# Designing a minibinder against PTS mannose transporter subunit IID

The target is PTS mannose transporter subunit IID from Propionibacteriaceae.

Target sequence: MTHLVIATHAHLADALRDAAGMLLGDVQGVSAVNFVPGQTVAELIAQYTQIVEDTPDTEVLFLVDLFGGSPYNAAVQFIAGRTGFDVVSGVNLPMLLETLIKRMRGVGLVDLVDVAEQGGSSGIRTYHEALARISSAEADADDDESF

Starting binder: DAARADAADVERDLRVLLRAIRRFRLSDDDFVDLALRVIIFRRAYGGPPVIDASGTVVPASPSSSSSSYRYQFRSNAEALAFAQSFLEEARRRR

The predicted pose of the binder on its target:
Amino acid sequence: MTHLVIATHAHLADALRDAAGMLLGDVQGVSAVNFVPGQTVAELIAQYTQIVEDTPDTEVLFLVDLFGGSPYNAAVQFIAGRTGFDVVSGVNLPMLLETLIKRMRGVGLVDLVDVAEQGGSSGIRTYHEALARISSAEADADDDESF
Amino acid sequence: DAARADAADVERDLRVLLRAIRRFRLSDDDFVDLALRVIIFRRAYGGPPVIDASGTVVPASPSSSSSSYRYQFRSNAEALAFAQSFLEEARRRR
Repeated sequence: MTHLVIATHAHLADALRDAAGMLLGDVQGVSAVNFVPGQTVAELIAQYTQIVEDTPDTEVLFLVDLFGGSPYNAAVQFIAGRTGFDVVSGVNLPMLLETLIKRMRGVGLVDLVDVAEQGGSSGIRTYHEALARISSAEADADDDESF
Repeated sequence: DAARADAADVERDLRVLLRAIRRFRLSDDDFVDLALRVIIFRRAYGGPPVIDASGTVVPASPSSSSSSYRYQFRSNAEALAFAQSFLEEARRRR
């Protein structure tokens, strides 16, 4: 099971983990790392190191908030030259939920990277676009009542 | 009672999933994944879902349903067990 590390500015990592628990139930194999004022990249790397040491023989996917931010840079520096690691930026709740769903189904790291990217982007929808698609789906489903 | 109301909402969601099998030719794995998304939708939205043309779970509209049914579970394992029970029932209805 691929271990997930959510690493963000402020307490967003904790909040994302909490929200996933609310919607999907208690989640295992997810660490939350909050980057708060006064912390450094070296301290982030130390936390990542401890998490990975506590999850031996496990692939790890980092879900970070900002591309090029300190959580991202620490993750890239930490995984440089190693196998079994990857990083995805732009973490949001749809990304986390889709990644958890596929991980529960046994999807490994390489495919989970794609799942996270697609889940994060496809979860961003406008009301206007969603309403048009609902109307079309209802028009197409006229005979399913006969099940 | 609440158990009977839950059964009606569960039956409705199963029908939505059965319709999706035909429309998208879902594998068993894709079915379980979609069932998890339906379950998550109910917990987030508290109302009946439909599956749009892109395979996305969205609110039924224009819904007048007063149902606020939300699946009850405390762990990923229980959520998965619910989704797998939908697959087993779908297989029985083949």

Every structure and binding effect here is a computed prediction, not a laboratory measurement.

## Round 1

Q: What happens when the starting binder, our first template, takes Arg23Glu, Arg37Ser and Ala79Gln? The arginines form salt bridges with target Asp140 and Glu98, respectively, while Ala79 grazes target Leu24.

A: Predicted affinity falls sharply, and no reliable binding arrangement emerges. Losing two salt bridges and setting glutamate opposite aspartate could explain it, though the effects can't be separated.

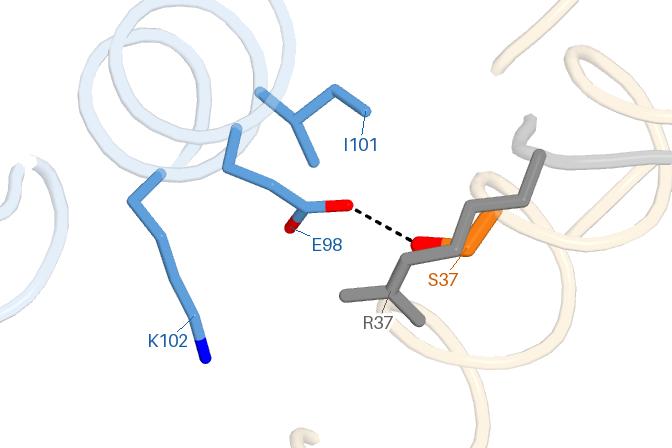
Arg37Ser near target Glu98, Ile101 and Lys102, with the old side chain gray, the new one orange and target residues blue. In every panel, a dashed line is a polar contact in that particular model; the text counts only contacts that most of the models share.

## Round 2

Q: How about Leu36Asp, Ala53Arg and Arg74Ile? Leu36, in helix 2, rests against target Ile101 and Met104. Ala53 has no steady partner, and Arg74 hydrogen-bonds backbone to backbone with target Asp26.

A: This is a far poorer predicted binder, with no dependable placement. Aspartate is one suspect, since burying a charge against hydrophobic side chains is costly.

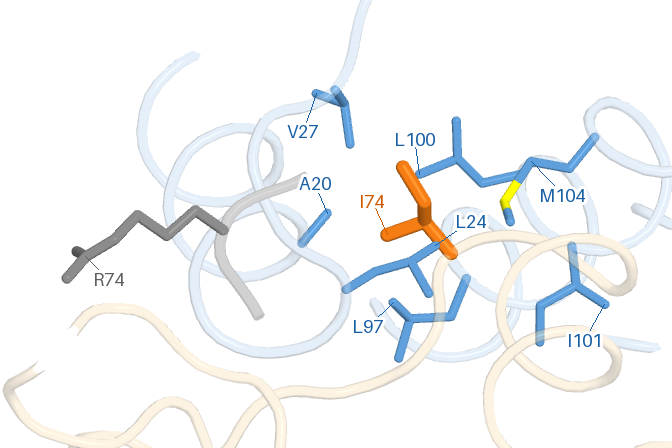
Arg74Ile overlaid on the template's pose, with target residues including Leu24, Val27 and Ile101.

## Round 3

Q: What does Thr56Arg do alone? The threonine, on strand 2, lies against target Arg125 and hydrogen-bonds to it.

A: The variant ranks much worse and cannot be positioned with confidence. In this template, the added positive charge may repel target Arg125.

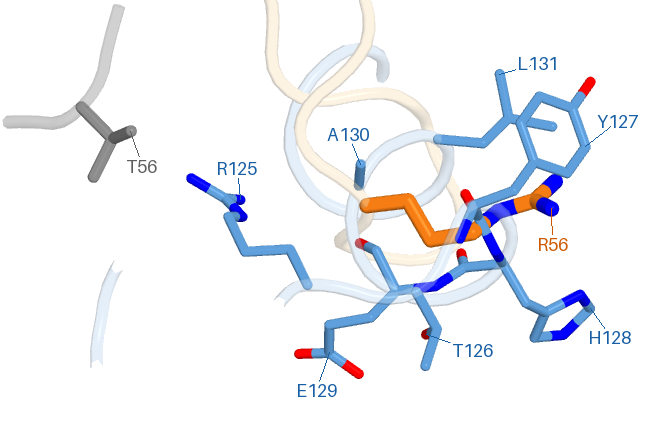
Thr56Arg overlaid on the template's pose, near target Arg125 and Glu129.

## Round 4

Q: Where do Asp33Arg, Ala53Met and Leu80Ala lead? Asp33 contacts target Ile101 and forms salt bridges with Lys102 and Arg105. Ala53 lacks a steady contact, and Leu80 brushes target Met104 and Arg105.

A: Together they are predicted to diminish binding greatly, leaving the complex uncertain. A plausible cause is the charge reversal at 33, which turns two attractions into repulsions.

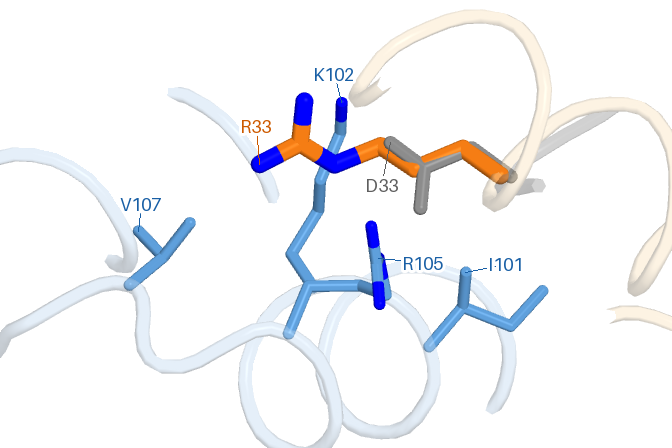
Asp33Arg overlaid on the template's pose, near target Ile101, Lys102 and Arg105.

## Round 5

Q: What follows from Arg23Trp and Val32Ala? Arg23, in helix 1, pairs with target Asp140, and Val32 leans on target Arg105.

A: The result is expected to be a much weaker binder, with no settled position. Tryptophan cannot form the salt bridge and alanine covers less surface, so either could contribute.

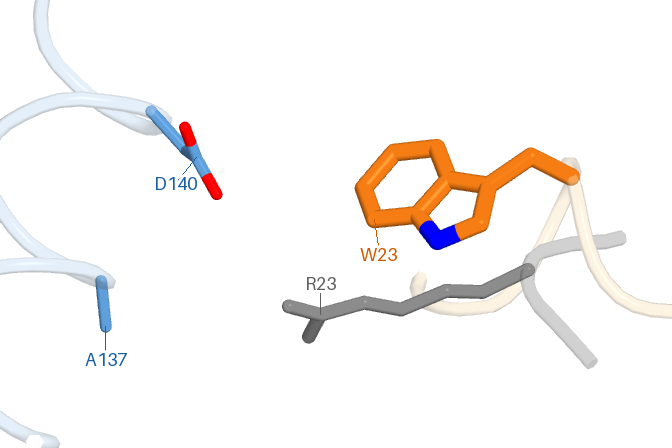
Arg23Trp beside target Ala137 and Asp140.

## Round 6

Q: How do Asp52Ala and Thr56Trp fare? Asp52, on strand 1, forms a salt bridge with target Arg125 and touches Arg133. Thr56 hydrogen-bonds to the same Arg125.

A: They rank far worse, and the modelled complex is unreliable. Target Arg125 loses both polar partners, which nonpolar bulk probably cannot replace.

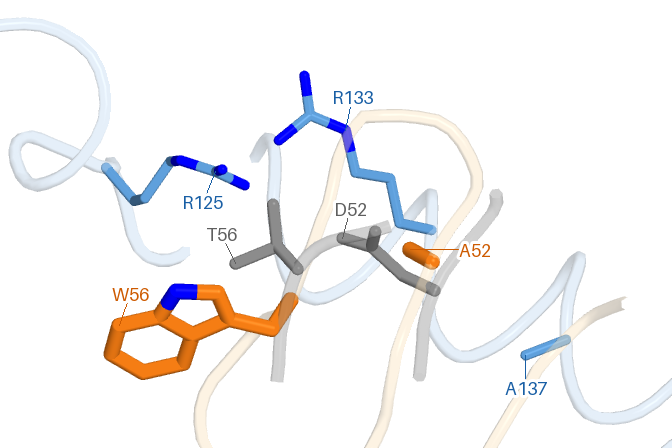
Thr56Trp and Asp52Ala with target Arg125, Arg133 and Ala137.

## Round 7

Q: What about Asn76Asp and Leu80Ile, both in helix 3? Asn76 hydrogen-bonds to the backbone of target Leu24, Gly25 and Asp26 and rests on Met104. Leu80 skims target Met104 and Arg105.

A: Predicted affinity drops steeply, with no trustworthy binding mode. Asparagine's amide can donate hydrogen bonds to backbone carbonyls and aspartate's carboxylate cannot, which may matter, although Leu80Ile could share the blame.

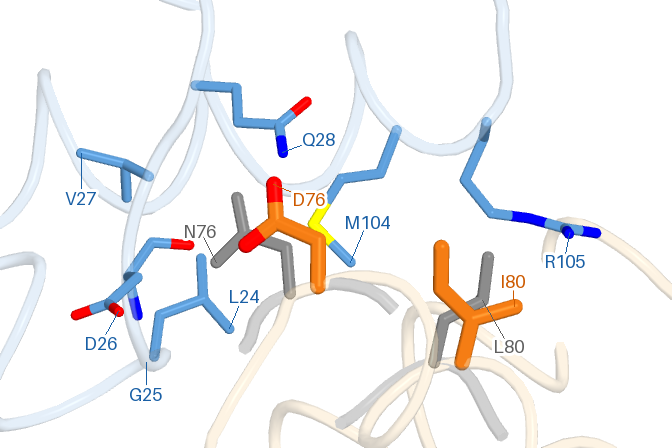
Asn76Asp and Leu80Ile overlaid on the template's pose, near target Leu24 through Gln28, Met104 and Arg105.

## Round 8

Q: What is the effect of Phe82Leu? This helix 3 residue makes no steady contact with the target.

A: The variant is a much poorer predicted binder and finds no convincing placement. Interface contacts don't explain this; the ring may support the binder's own fold.

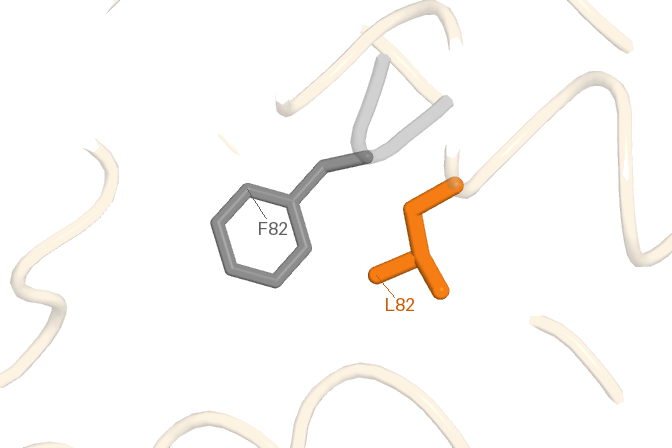
Phe82Leu, with no target residue close enough to be drawn.

## Round 9

Q: What comes of the loop mutations Phe73Leu and Arg74Asp? Phe73 lies against target Leu24 and Gly25, and Arg74 shares a backbone hydrogen bond with target Asp26.

A: Predicted affinity rises, and the pair enters the template. Leu73 only grazes target Gly25, while Asp74 keeps the backbone bond, which needs no particular side chain. Elsewhere, binder Asp52 gains a salt bridge with target Arg133. A small shift in seating might help, but the local contacts don't explain the gain.

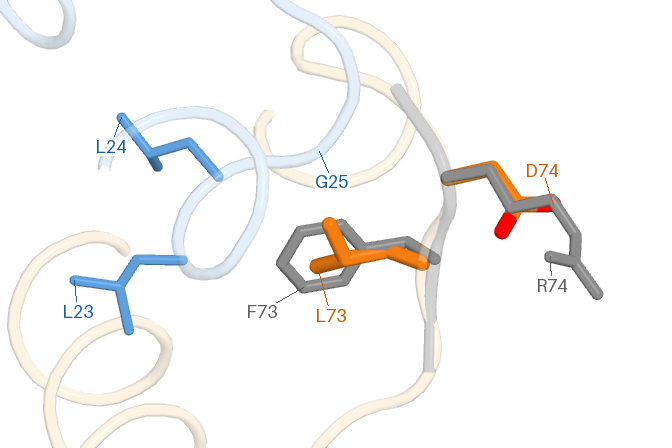
Phe73Leu and Arg74Asp beside target Leu23, Leu24 and Gly25.

## Round 10

Q: How does the template respond to Leu36Phe, Val50Arg and Leu80Trp? Leu36 meets target Ile101, Val50 sits on target Ala137, and Leu80 lightly touches target Met104 and Arg105.

A: Binding is predicted to weaken greatly, and the arrangement becomes uncertain. All three replacements are larger, so crowding is a reasonable guess.

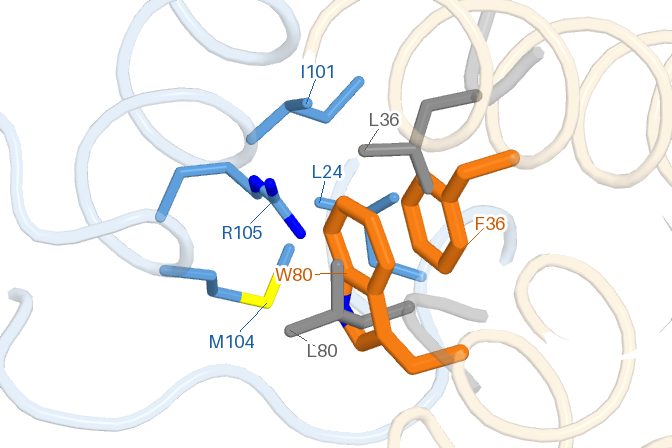
Leu36Phe and Leu80Trp with target Leu24, Ile101, Met104 and Arg105.

## Round 11

Q: What do Arg43Pro, Ala44Trp and Asp52Glu bring? Arg43 hydrogen-bonds to the backbone of target Met22 and Leu23, and Ala44 brushes that leucine. Asp52 forms salt bridges with target Arg125 and Arg133 and contacts Ala137.

A: The design ranks much worse, without a credible docking position. Proline removes the side chain's hydrogen bond donors and may distort helix 2, though the other mutations could also hurt.

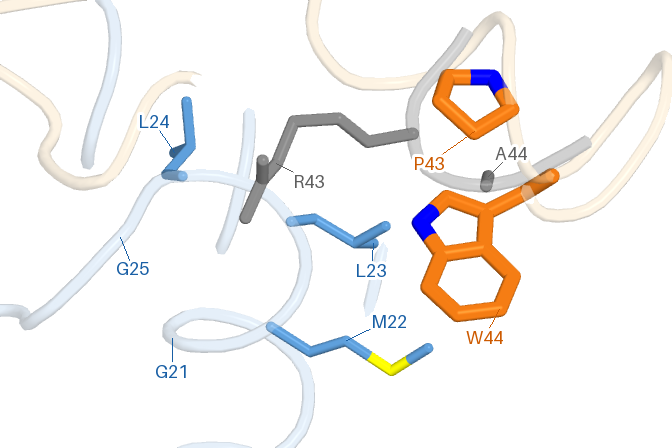
Arg43Pro and Ala44Trp overlaid on the template's pose, beside target Gly21 through Gly25.

## Round 12

Q: What happens with Asp33Ser and Ser75Val? Asp33 lies against target Ile101 and pairs with Lys102 and Arg105. Ser75, in a loop, skims target Leu24, Gly25 and Asp26.

A: A far weaker binder is expected, and its placement is unresolved. As in round 4, position 33 loses its negative charge, a likely but unisolated cause.

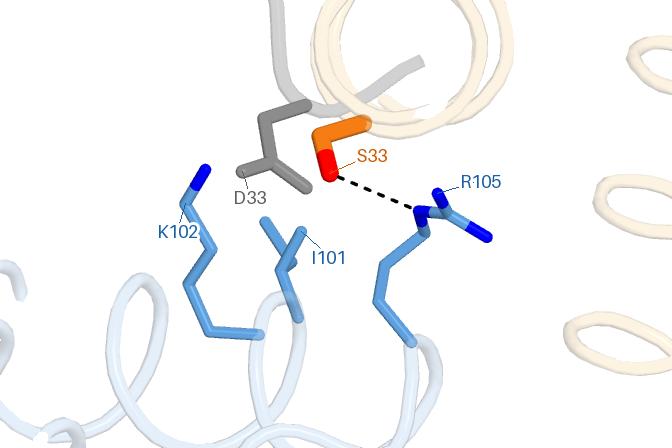
Asp33Ser facing target Ile101, Lys102 and Arg105.

## Round 13

Q: And Ser75Thr by itself? The serine makes only glancing contact with target Leu24, Gly25 and Asp26.

A: This is a better predicted binder and becomes the template. Thr75 touches the same residues just as lightly, so contacts offer no explanation. Perhaps threonine steadies the loop by adding a branch while keeping the hydroxyl.

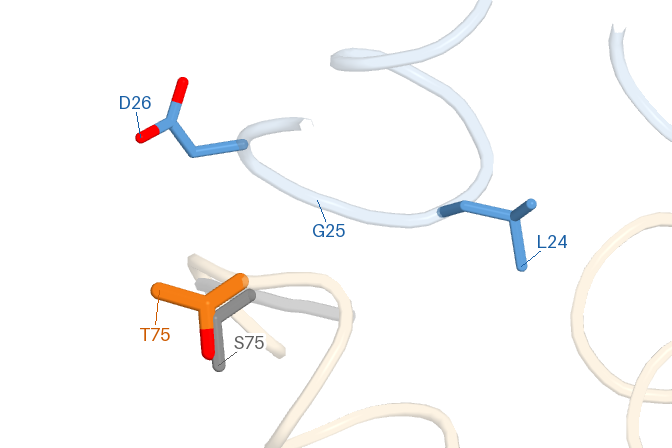
Ser75Thr next to target Leu24, Gly25 and Asp26.

## Round 14

Q: How does Ala53Asp play out? In the current template, this loop alanine grazes target Ser136 and Asp140.

A: Predicted affinity is about the same, so the template stays. Asp53 brushes target Arg133 and Ser136, while binder Asp52 trades a salt bridge with Arg133 for one with Arg125. The exchange may simply even out.

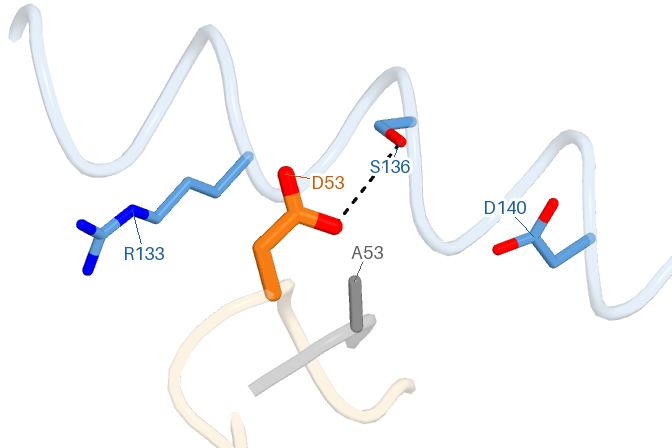
Ala53Asp near target Arg133, Ser136 and Asp140.

## Round 15

Q: What results from Leu14Gln, Ser54Asp and Thr56Arg? Leu14, in helix 1, has no steady target contact. Ser54 hydrogen-bonds to target Arg133, and Thr56 to target Arg125.

A: The trio is predicted to boost binding and joins the template. Asp54 forms a salt bridge with target Arg133, despite nearby Glu129. Arg56 hydrogen-bonds to the backbone of target Ser122 and lies along Arg125, close to both target arginines. Binder Asp52 regains its bridge to Arg125, and Gln14 has no steady partner.

Thr56Arg alone ranked far worse in round 3. Asp54 may offset its charge here, but the template has also changed since then, and no single mutation can take the credit.

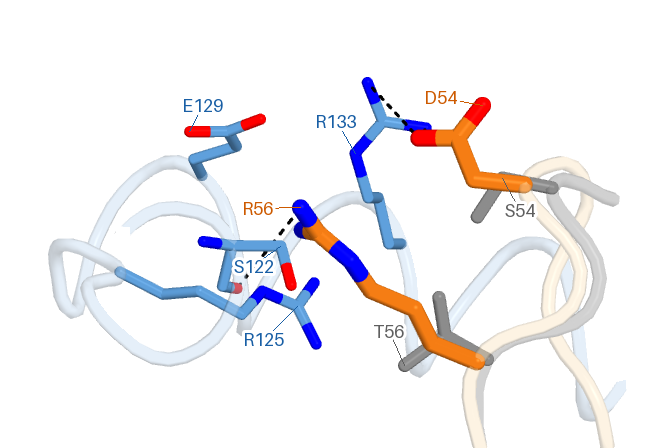
Thr56Arg and Ser54Asp among target Ser122, Arg125, Glu129 and Arg133.

## Round 16

Q: Where do Arg19Val, Arg43Phe and Asp52Met take the design? Arg19 pairs with target Asp144 and contacts Phe147. Arg43 hydrogen-bonds to the backbone of target Met22 and Leu23, and Asp52 pairs with target Arg125.

A: Predicted affinity plunges, and no reliable complex forms in the model. Three charged residues become hydrophobic, probably sacrificing their salt bridges and hydrogen bonds.

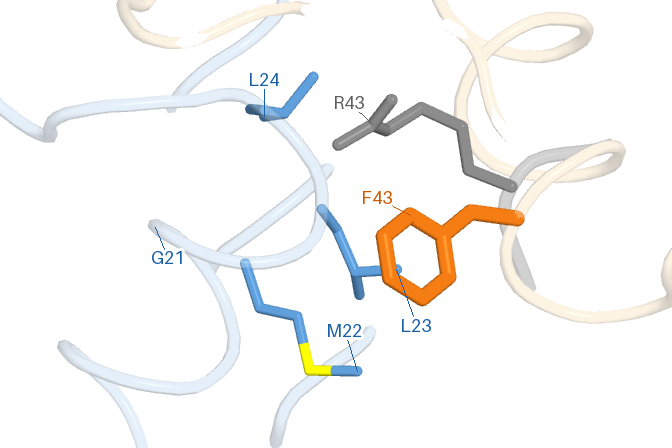
Arg43Phe beside target Gly21, Met22, Leu23 and Leu24.

## What this target wants

The best design is the round 15 template, carrying Leu14Gln, Ser54Asp, Thr56Arg, Phe73Leu, Arg74Asp and Ser75Thr. It ranks far better than the start, and its interface is predicted with confidence.

Final binder: DAARADAADVERDQRVLLRAIRRFRLSDDDFVDLALRVIIFRRAYGGPPVIDADGRVVPASPSSSSSSYRYQLDTNAEALAFAQSFLEEARRRR

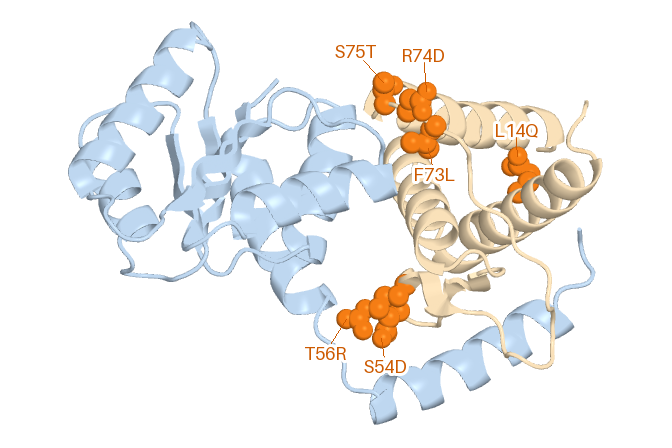
The final complex, with the target pale blue, the binder pale orange and side chains that differ from the start as orange spheres.

The predictions favor a hydrophobic center ringed by complementary charges, though many positions changed only in combination or not at all. Binder Leu36 and Ile40 supply medium-sized aliphatic side chains, together covering target Leu23, Leu24, Leu97 and Ile101. Binder Asp29 and Asp33 meet the positive patch of target Lys102 and Arg105, while Asp52 and Asp54 meet target Arg125 and Arg133. Binder arginines 19, 23 and 37 pair with target Asp144, Asp140 and Glu98.

Along the target's backbone from Met22 to Asp26, the models favor hydrogen bond donors at binder Arg43 and Asn76, with Leu73, Asp74 and Thr75 in the adjoining loop. Arginine at 56 is favored only in the later design that includes Asp54.

The predictions argue against removing or reversing the paired charges, putting charge or extra bulk at 36, and stripping the donors at 43 and 76. They also favor keeping Phe82, even though it has no steady contact with the target.